# Recognition of a bacterial four-helix bundle by a minibinder

A helix-borne phenylalanine, ringed by several binder side chains, is the landmark of this site on a bacterial four-helix bundle protein. Its partner is a 66-residue minibinder, followed here through a ranked series of variants. All structures and binding outcomes are computed predictions, not measurements.

Target sequence: MTGSFISPHGGYHTLLSYQKAQIVYDATVYFCNRFYLKPDRTIDRMVQAARLGMQNIVEGSQAPGASKETEIRLTSVARASLEELLEDYRDFLRGQGLQEWPQGHPYTKRMRELNGQPGADYETFRKGIEHADPEVSANVVIWLVKVTTFLLDTQLQQLEQTYLKDGGLRERMYNARLAEHSKPKNGI

Starting binder: MLEELRQIVKDFDADDPTDEGLRKVTEYFIAIANTPEGENDDEKESRELLIYLVLQFGFLLYDFIE

A model of the two together, with the target as the first chain:
């Protein structure tokens, strides 16, 4: 890996999560059109969940004049939408008698290597997403959803810390955090 | 942090990630989310290594945030 893998200043969590969510959305559109026999109401549910996951990441981070409370709320909705999508893919695998891959699976290692490439995009994952075997396609998208969700969780923790420092939600969250007596300090 | 991250990258590239390594990456990545990007070369490299680890292993890190 080169040391020139660079994220934008001050917003790299949002950029990373949005880039992955775009791939997830495009992959979900392809997956549903290929592996579900029409008509199927599941197609609309999955595509909408992926779309809402993608759109609420940007809207949460870029709303003009938006409070940190609004940003936290919209980012939380994006995360919830992607969790719903994750379960939809898991339901597909289960309904087809197919398996979600464990973390040591050889193809999972390949996906990790591909995602480490600078500028990884849909084309980077196309062979997996558009694979003739739906087990392969579903597992690639599950992998991308999990990465995206991790990024959103770190964004939420950052937003909550920033909001706590700025006073508003901070006072309410501070009282709740006093009840979490074993939590490690996250100093910088 | 930088030397530890360099070692984690080497270990993860050579073998399957350990739970201890994954937990450290998660803790460090959350920690940098609260820090303005510095101009120090060590801080920049640490951030780049963490982003690399998250993009490669975020699938595995998902279970450590719940």
């Amino acid at each position: 890996m080169t040391g020139s893998f660079i994220s934008p200043h001050g917003g790299y969590h949002t950029l990373l999560s949005y880039q992955k969510a775009q791939i997830v959305y495009d992959a979900t559109v392809y997956f549903c059109n290929r592996f579900y026999l029409k008509p199927d109401r599941t197609i609309d549910r999955m595509v909408q969940a992926a779309r809402l996951g993608m759109q609420n990441i940007v809207e949460g981070s870029q709303a003009p004049g938006a409070s940190k409370e609004t940003e936290i709320r919209l980012t939380s909705v994006a995360r919830a939408s992607l969790e719903e999508l994750l379960e939809d893919y898991r339901d597909f695998l289960r309904g087809q008698g197919l398996q979600e891959w464990p973390q040591g699976h050889p193809y999972t290692k390949r996906m990790r290597e591909l995602n480490g490439q600078p500028g990884a995009d849909y084309e980077t994952f196309r062979k997996g997403i558009e694979h003739a075997d739906p087990e392969v396609s579903a597992n690639v998208v599950i992998w991308l959803v999990k990465v995206t969700t991790f990024l959103l969780d770190t964004q939420l923790q950052q937003l909550e810390q920033t909001y706590l420092k700025d006073g508003g939600l901070r006072e309410r969250m501070y009282n709740a955090r006093l009840a979490e007596h074993s939590k490690p300090k996250n100093g910088i | 942090m930088l030397e530890e991250l360099r070692q984690i990258v080497k270990d993860f590239d050579a073998d399957d990630p350990t739970d201890e390594g994954l937990r450290k990456v998660t803790e460090y990545f959350i920690a940098i989310a609260n820090t303005p990007e510095g101009e120090n070369d060590d801080e920049k490299e640490s951030r780049e290594l963490l982003i690399y680890l998250v993009l490669q292993f975020g699938f595995l890190l998902y279970d450590f945030i719940e």

That phenylalanine is the target's Phe150. Around it gather the binder's Thr26 and Phe29 from helix 2, and Val54, Leu61 and Ile65 from helix 3. Each mutant is made from the best design so far and compared with it.

## R47W and Q56W

The R47W/Q56W mutant is predicted to bind the target worse. In the starting binder's helix 3, Arg47 rests on target Tyr12, and Gln56 on target Arg112 and Gly116. With both replaced by bulky tryptophans, the binder cannot be placed reliably, and neither mutation can be blamed alone.

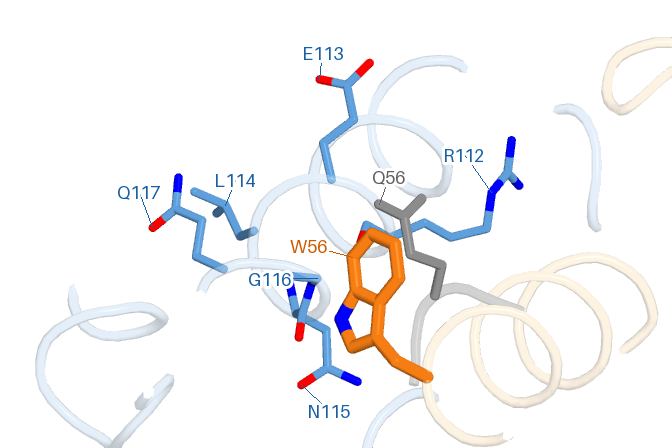
Q56W, overlaid on the earlier pose near target Arg112 and Gly116, with the old side chain gray, the new one orange and target residues blue. In every panel, a dashed line is a polar contact in that particular model; the text follows the consensus of the predictions, so the two can differ.

## I51Y

In this model, I51Y appears to leave the binder worse at binding. Its Ile51, in helix 3, nestles against target Tyr12 and Leu16. A large phenol ring may fit poorly there, though the mutant's pose is too uncertain to show it.

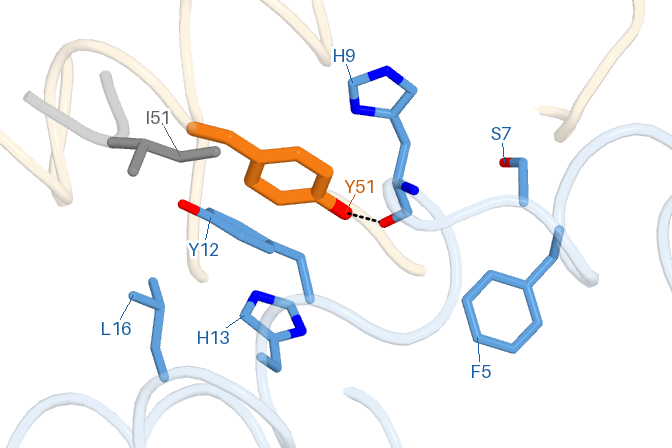
I51Y beside target Tyr12, His13 and Leu16.

## L49F and I51M

For L49F with I51M, the computed verdict is a loss. Of these helix 3 residues, Leu49 has no consistent target contact, whereas Ile51 meets target Tyr12 and Leu16. No dependable pose emerges. Together with I51Y, this hints at a preference for isoleucine's compact, branched shape, but L49F may contribute.

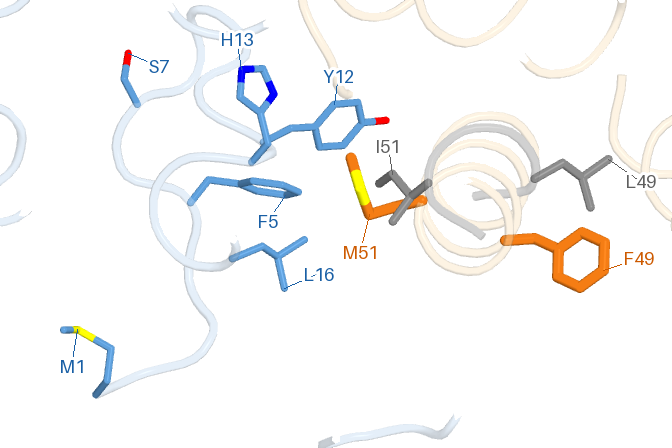
I51M and L49F, with target Phe5, Tyr12 and Leu16.

## L55Q and G58I

Modelling L55Q with G58I suggests poorer binding. In binder helix 3, Leu55 touches target Leu16 and Asn115, hydrogen-bonding to the latter through its backbone, while Gly58 grazes target Lys146, Val147 and Phe150. Glutamine may weaken a nonpolar contact, or isoleucine may crowd a close approach; the mutant's placement is too doubtful to say.

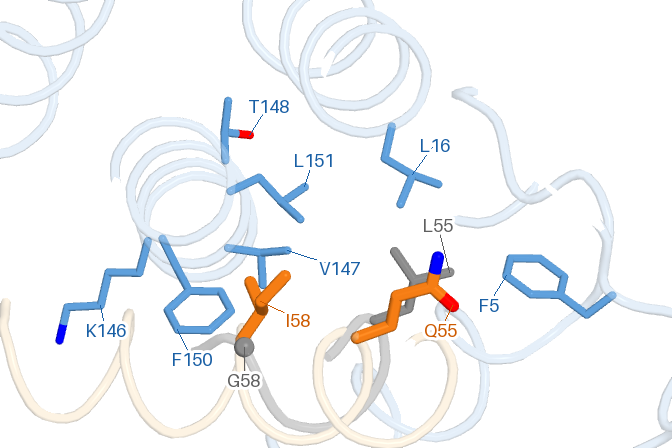
L55Q and G58I, overlaid on the earlier pose near target Leu16, Val147 and Phe150.

## R47M

R47M on the binder lowers predicted binding. Methionine offers a long chain like the arginine that lies against target Tyr12, but lacks its charged, hydrogen-bonding tip. That tip probably matters, although there is no trustworthy mutant pose to confirm it.

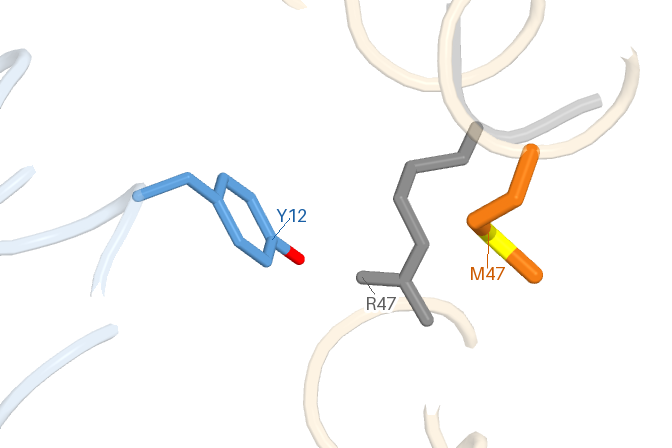
R47M, overlaid on the earlier pose beside target Tyr12.

## F57D

The F57D mutant is predicted to bind worse, so the starting design still leads. The binder's Phe57, in helix 3, lies against target Arg112, and aromatic faces make good partners for arginine. Aspartate's opposite charge apparently cannot substitute here, and the binding geometry becomes uncertain.

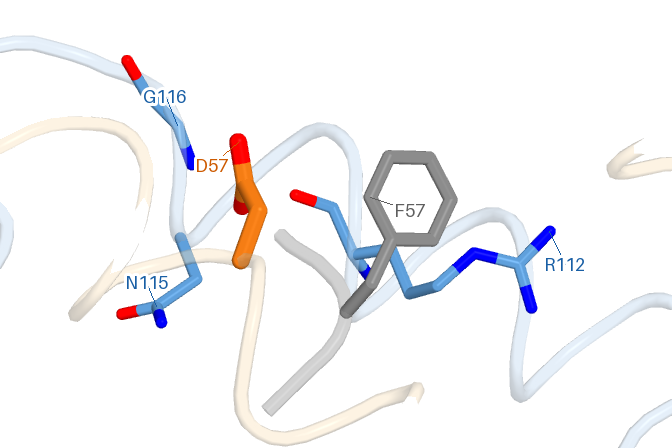
F57D, overlaid on the earlier pose near target Arg112, Asn115 and Gly116.

## F59D

In this model, F59D appears to leave the binder far better at binding. Phe59, in helix 3, sits among target Gln103, Thr108, Trp143 and Lys146, whose polar groups find no good hydrogen-bond partner in its ring. Asp59 stays against Trp143 and Lys146, accepts hydrogen bonds from Gln103 and Trp143, and forms a salt bridge with target Arg112.

Elsewhere, binder Asp15 and Asp63 gain salt bridges to target Lys109 and Lys146, respectively. The contrast with F57D suggests that a carboxylate pays when donors and positive charge are positioned to receive it. F59D is carried forward.

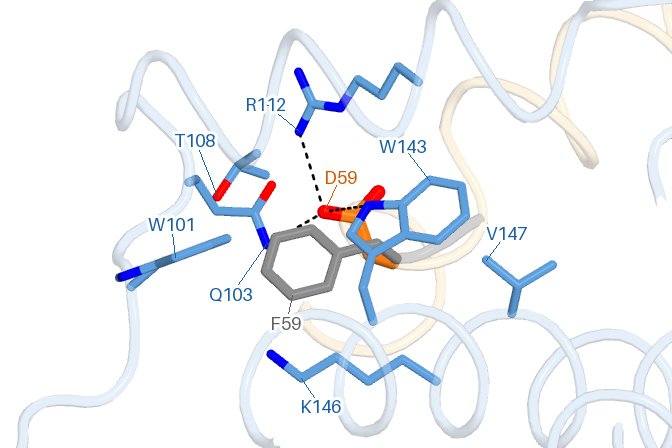
F59D among target Gln103, Arg112, Trp143 and Lys146.

## I32M, Q56K and E66H

For I32M, Q56K and E66H together, the computed verdict is a gain. At the binder's tail, Glu66 lies near the like charges of target Glu83 and Asp153; His66 removes that likely repulsion and hydrogen-bonds to Asp153. Lys56 trades glutamine's hydrogen bond to the target's Arg112 backbone for contact with Arg112 and Gly116 and a salt bridge to Glu113. In a binder loop, Met32 brushes target Tyr12, where isoleucine has no lasting contact. The credit cannot be divided, and all three are kept.

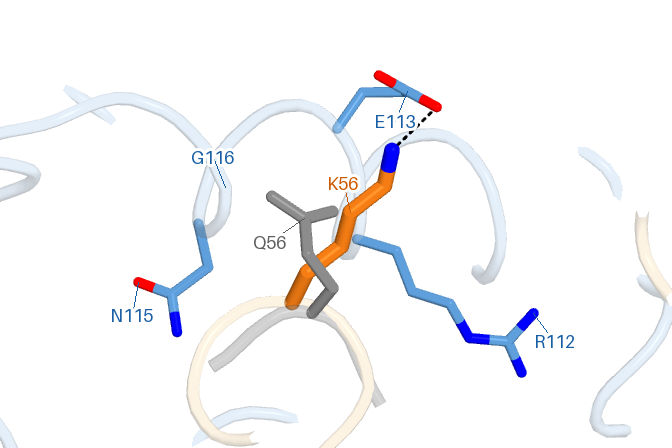
Q56K near target Arg112, Glu113 and Gly116.

## A33P and D63E

Modelling A33P with D63E suggests better binding. In the binder's loop, Ala33 touches target His13 and Gln158, whereas Pro33 only skims target Tyr12. Nearby, however, the backbones of binder Phe29 and Ile30 gain hydrogen bonds to His13 and Gln158, and Phe29 reaches target Leu16. Proline may hold the loop in a useful shape.

In helix 3, Glu63 retains aspartate's salt bridge to target Lys146 but drops its hydrogen bond to target Gln103. Neither mutation is tested alone, and both are carried forward.

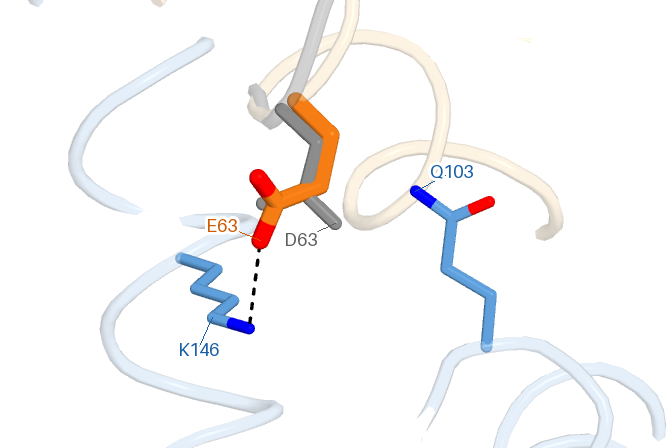
D63E with target Gln103 and Lys146.

## A31Q, N34D and L61F

A31Q, N34D and L61F on the binder leave predicted binding about level. In helix 2, Gln31 exchanges a faint touch on target Gln158 for a hydrogen bond to target Gln161. The loop's Asp34 keeps asparagine's contacts and adds a hydrogen bond to target His13, while Phe61, like leucine, meets target Phe150. Binder Ile51 and Val54 lose contact with target Tyr12 and Leu151, perhaps offsetting the new bonds. None of the three is kept.

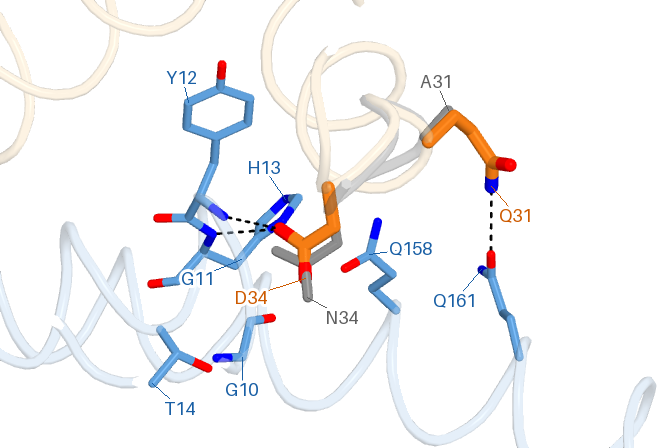
N34D and A31Q, with target Tyr12, His13, Gln158 and Gln161.

## K56R

The K56R mutant is predicted to bind about as well, and lysine stays. Arg56 still lies against target Arg112 and Gly116 but loses the salt bridge to target Glu113. That bridge seems dispensable, unless a new hydrogen bond from binder Asn34 to target Gln158 compensates.

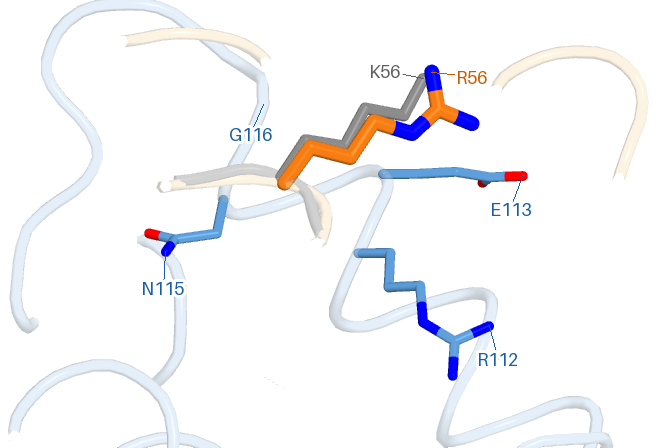
K56R near target Arg112, Glu113 and Gly116.

## I30V

In this model, I30V appears to leave binding no better or worse, and it is not adopted. Either helix 2 residue contacts target Thr154, Gln157 and Gln158 and makes the backbone hydrogen bond to Gln158. Isoleucine's extra carbon seems to add little.

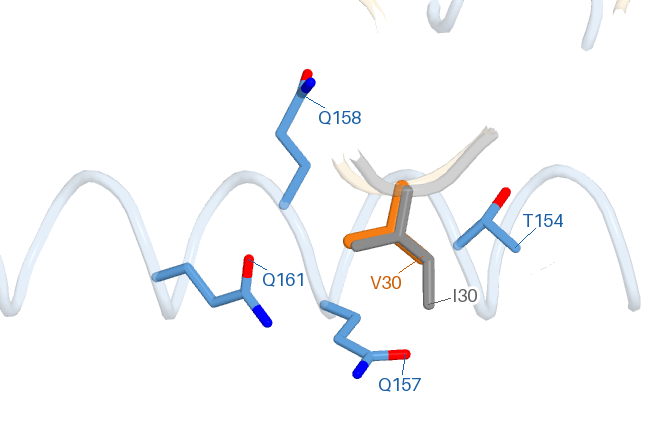
I30V beside target Thr154, Gln157 and Gln158.

## T26I

For T26I, the computed verdict is neutral, and threonine remains. Both branched side chains lean on target Phe150 from helix 2, suggesting that the hydroxyl is optional. A new hydrogen bond between binder His66 and target Arg79 brings no evident net benefit.

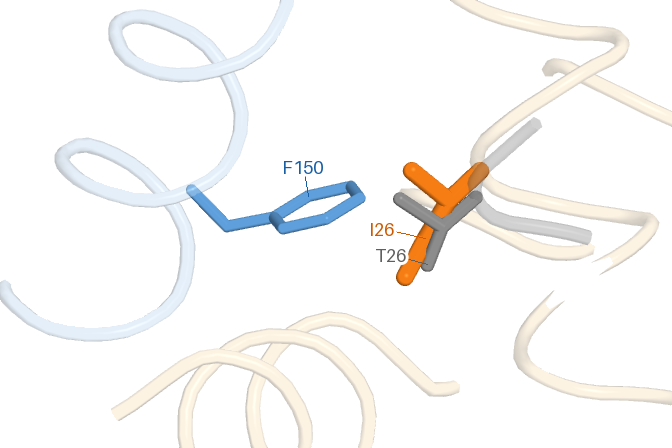
T26I beside target Phe150.

## V54M

Modelling V54M suggests poorer binding, so valine is retained. Both helix 3 residues contact target Phe150 and Leu151. Binder Ile51 loses target Tyr12, but that also happens in neutral mutants, so the contacts do not explain the decline. A short, less flexible side chain may simply fit better.

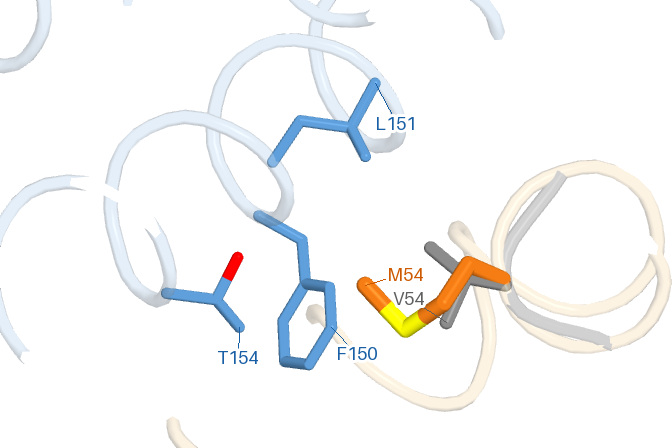
V54M near target Phe150, Leu151 and Thr154.

## A31S, M32N and K56Q

A31S, M32N and K56Q on the binder bring predicted binding down, and all are set aside. Ser31, like alanine, scarcely reaches target Gln158. Asn32 swaps methionine's contact with target His13 for a hydrogen bond to target Tyr12, and Gln56 forfeits the bridge to target Glu113.

Binder Arg47 also loses its hydrogen bond to Tyr12, and binder Phe29 shifts from target Leu16 to Tyr12. Since K56R sheds the same bridge without penalty, these rearrangements are plausible causes, though no mutation is isolated.

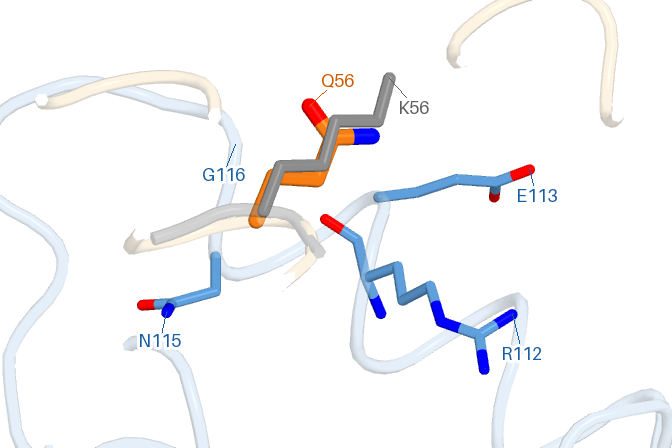
K56Q near target Arg112, Glu113 and Gly116.

## Y52N

The Y52N mutant is predicted to bind about as well and is not retained. In binder helix 3, Tyr52 only grazes target Gly116, whereas Asn52 hydrogen-bonds to its backbone. Any benefit may be cancelled by lost packing of binder Ile51 and Lys56 against target Tyr12 and Glu113.

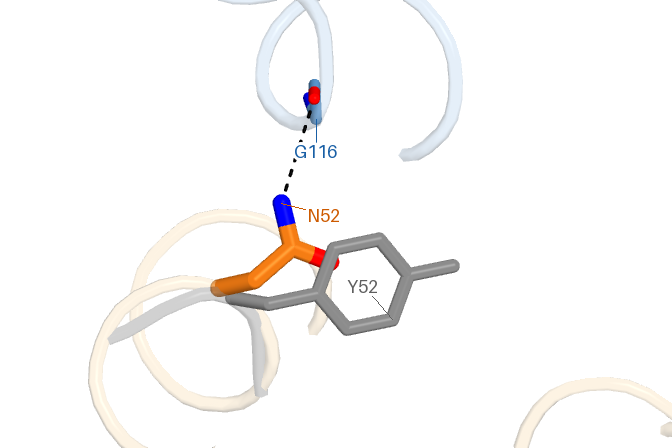
Y52N beside target Gly116, with the old binder overlaid on the new pose.

## The final design: I32M, A33P, Q56K, F59D, D63E and E66H

The best design overall is the one completed by A33P and D63E. It is predicted to bind far better than the start, with a confidently modelled interface.

Final binder: MLEELRQIVKDFDADDPTDEGLRKVTEYFIAMPNTPEGENDDEKESRELLIYLVLKFGDLLYEFIH

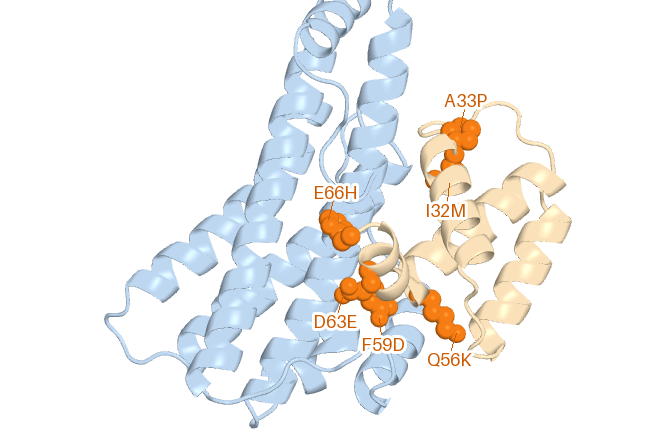
The whole final complex, with the target pale blue, the binder pale orange and side chains that differ from the start as orange spheres.

## What this target wants from a binder

The predictions favor a largely nonpolar center. Binder Thr26, Val54, Leu61 and Ile65 cover target Phe150, while Phe29, Ile51 and Leu55 meet target Leu16. Branched aliphatic side chains are preferred at binder positions 51 and 54, arginine at 47 beside target Tyr12, and phenylalanine over aspartate at 57.

Around that center, they favor matched polarity. The clearest case is aspartate at binder position 59, facing target Arg112 and Trp143. Supported only in combination are glutamate at 63 by target Lys146, histidine at 66 by target Asp153, methionine and proline at 32 and 33, and lysine at 56, where arginine serves about equally.

The predictions argue against enlarging binder positions 51 or 54, replacing Arg47 with a nonpolar residue and, less certainly, leaving an acid at 66. Conservative changes at 26 and 30 are tolerated, and an extra hydrogen bond at the rim does not by itself promise better predicted binding.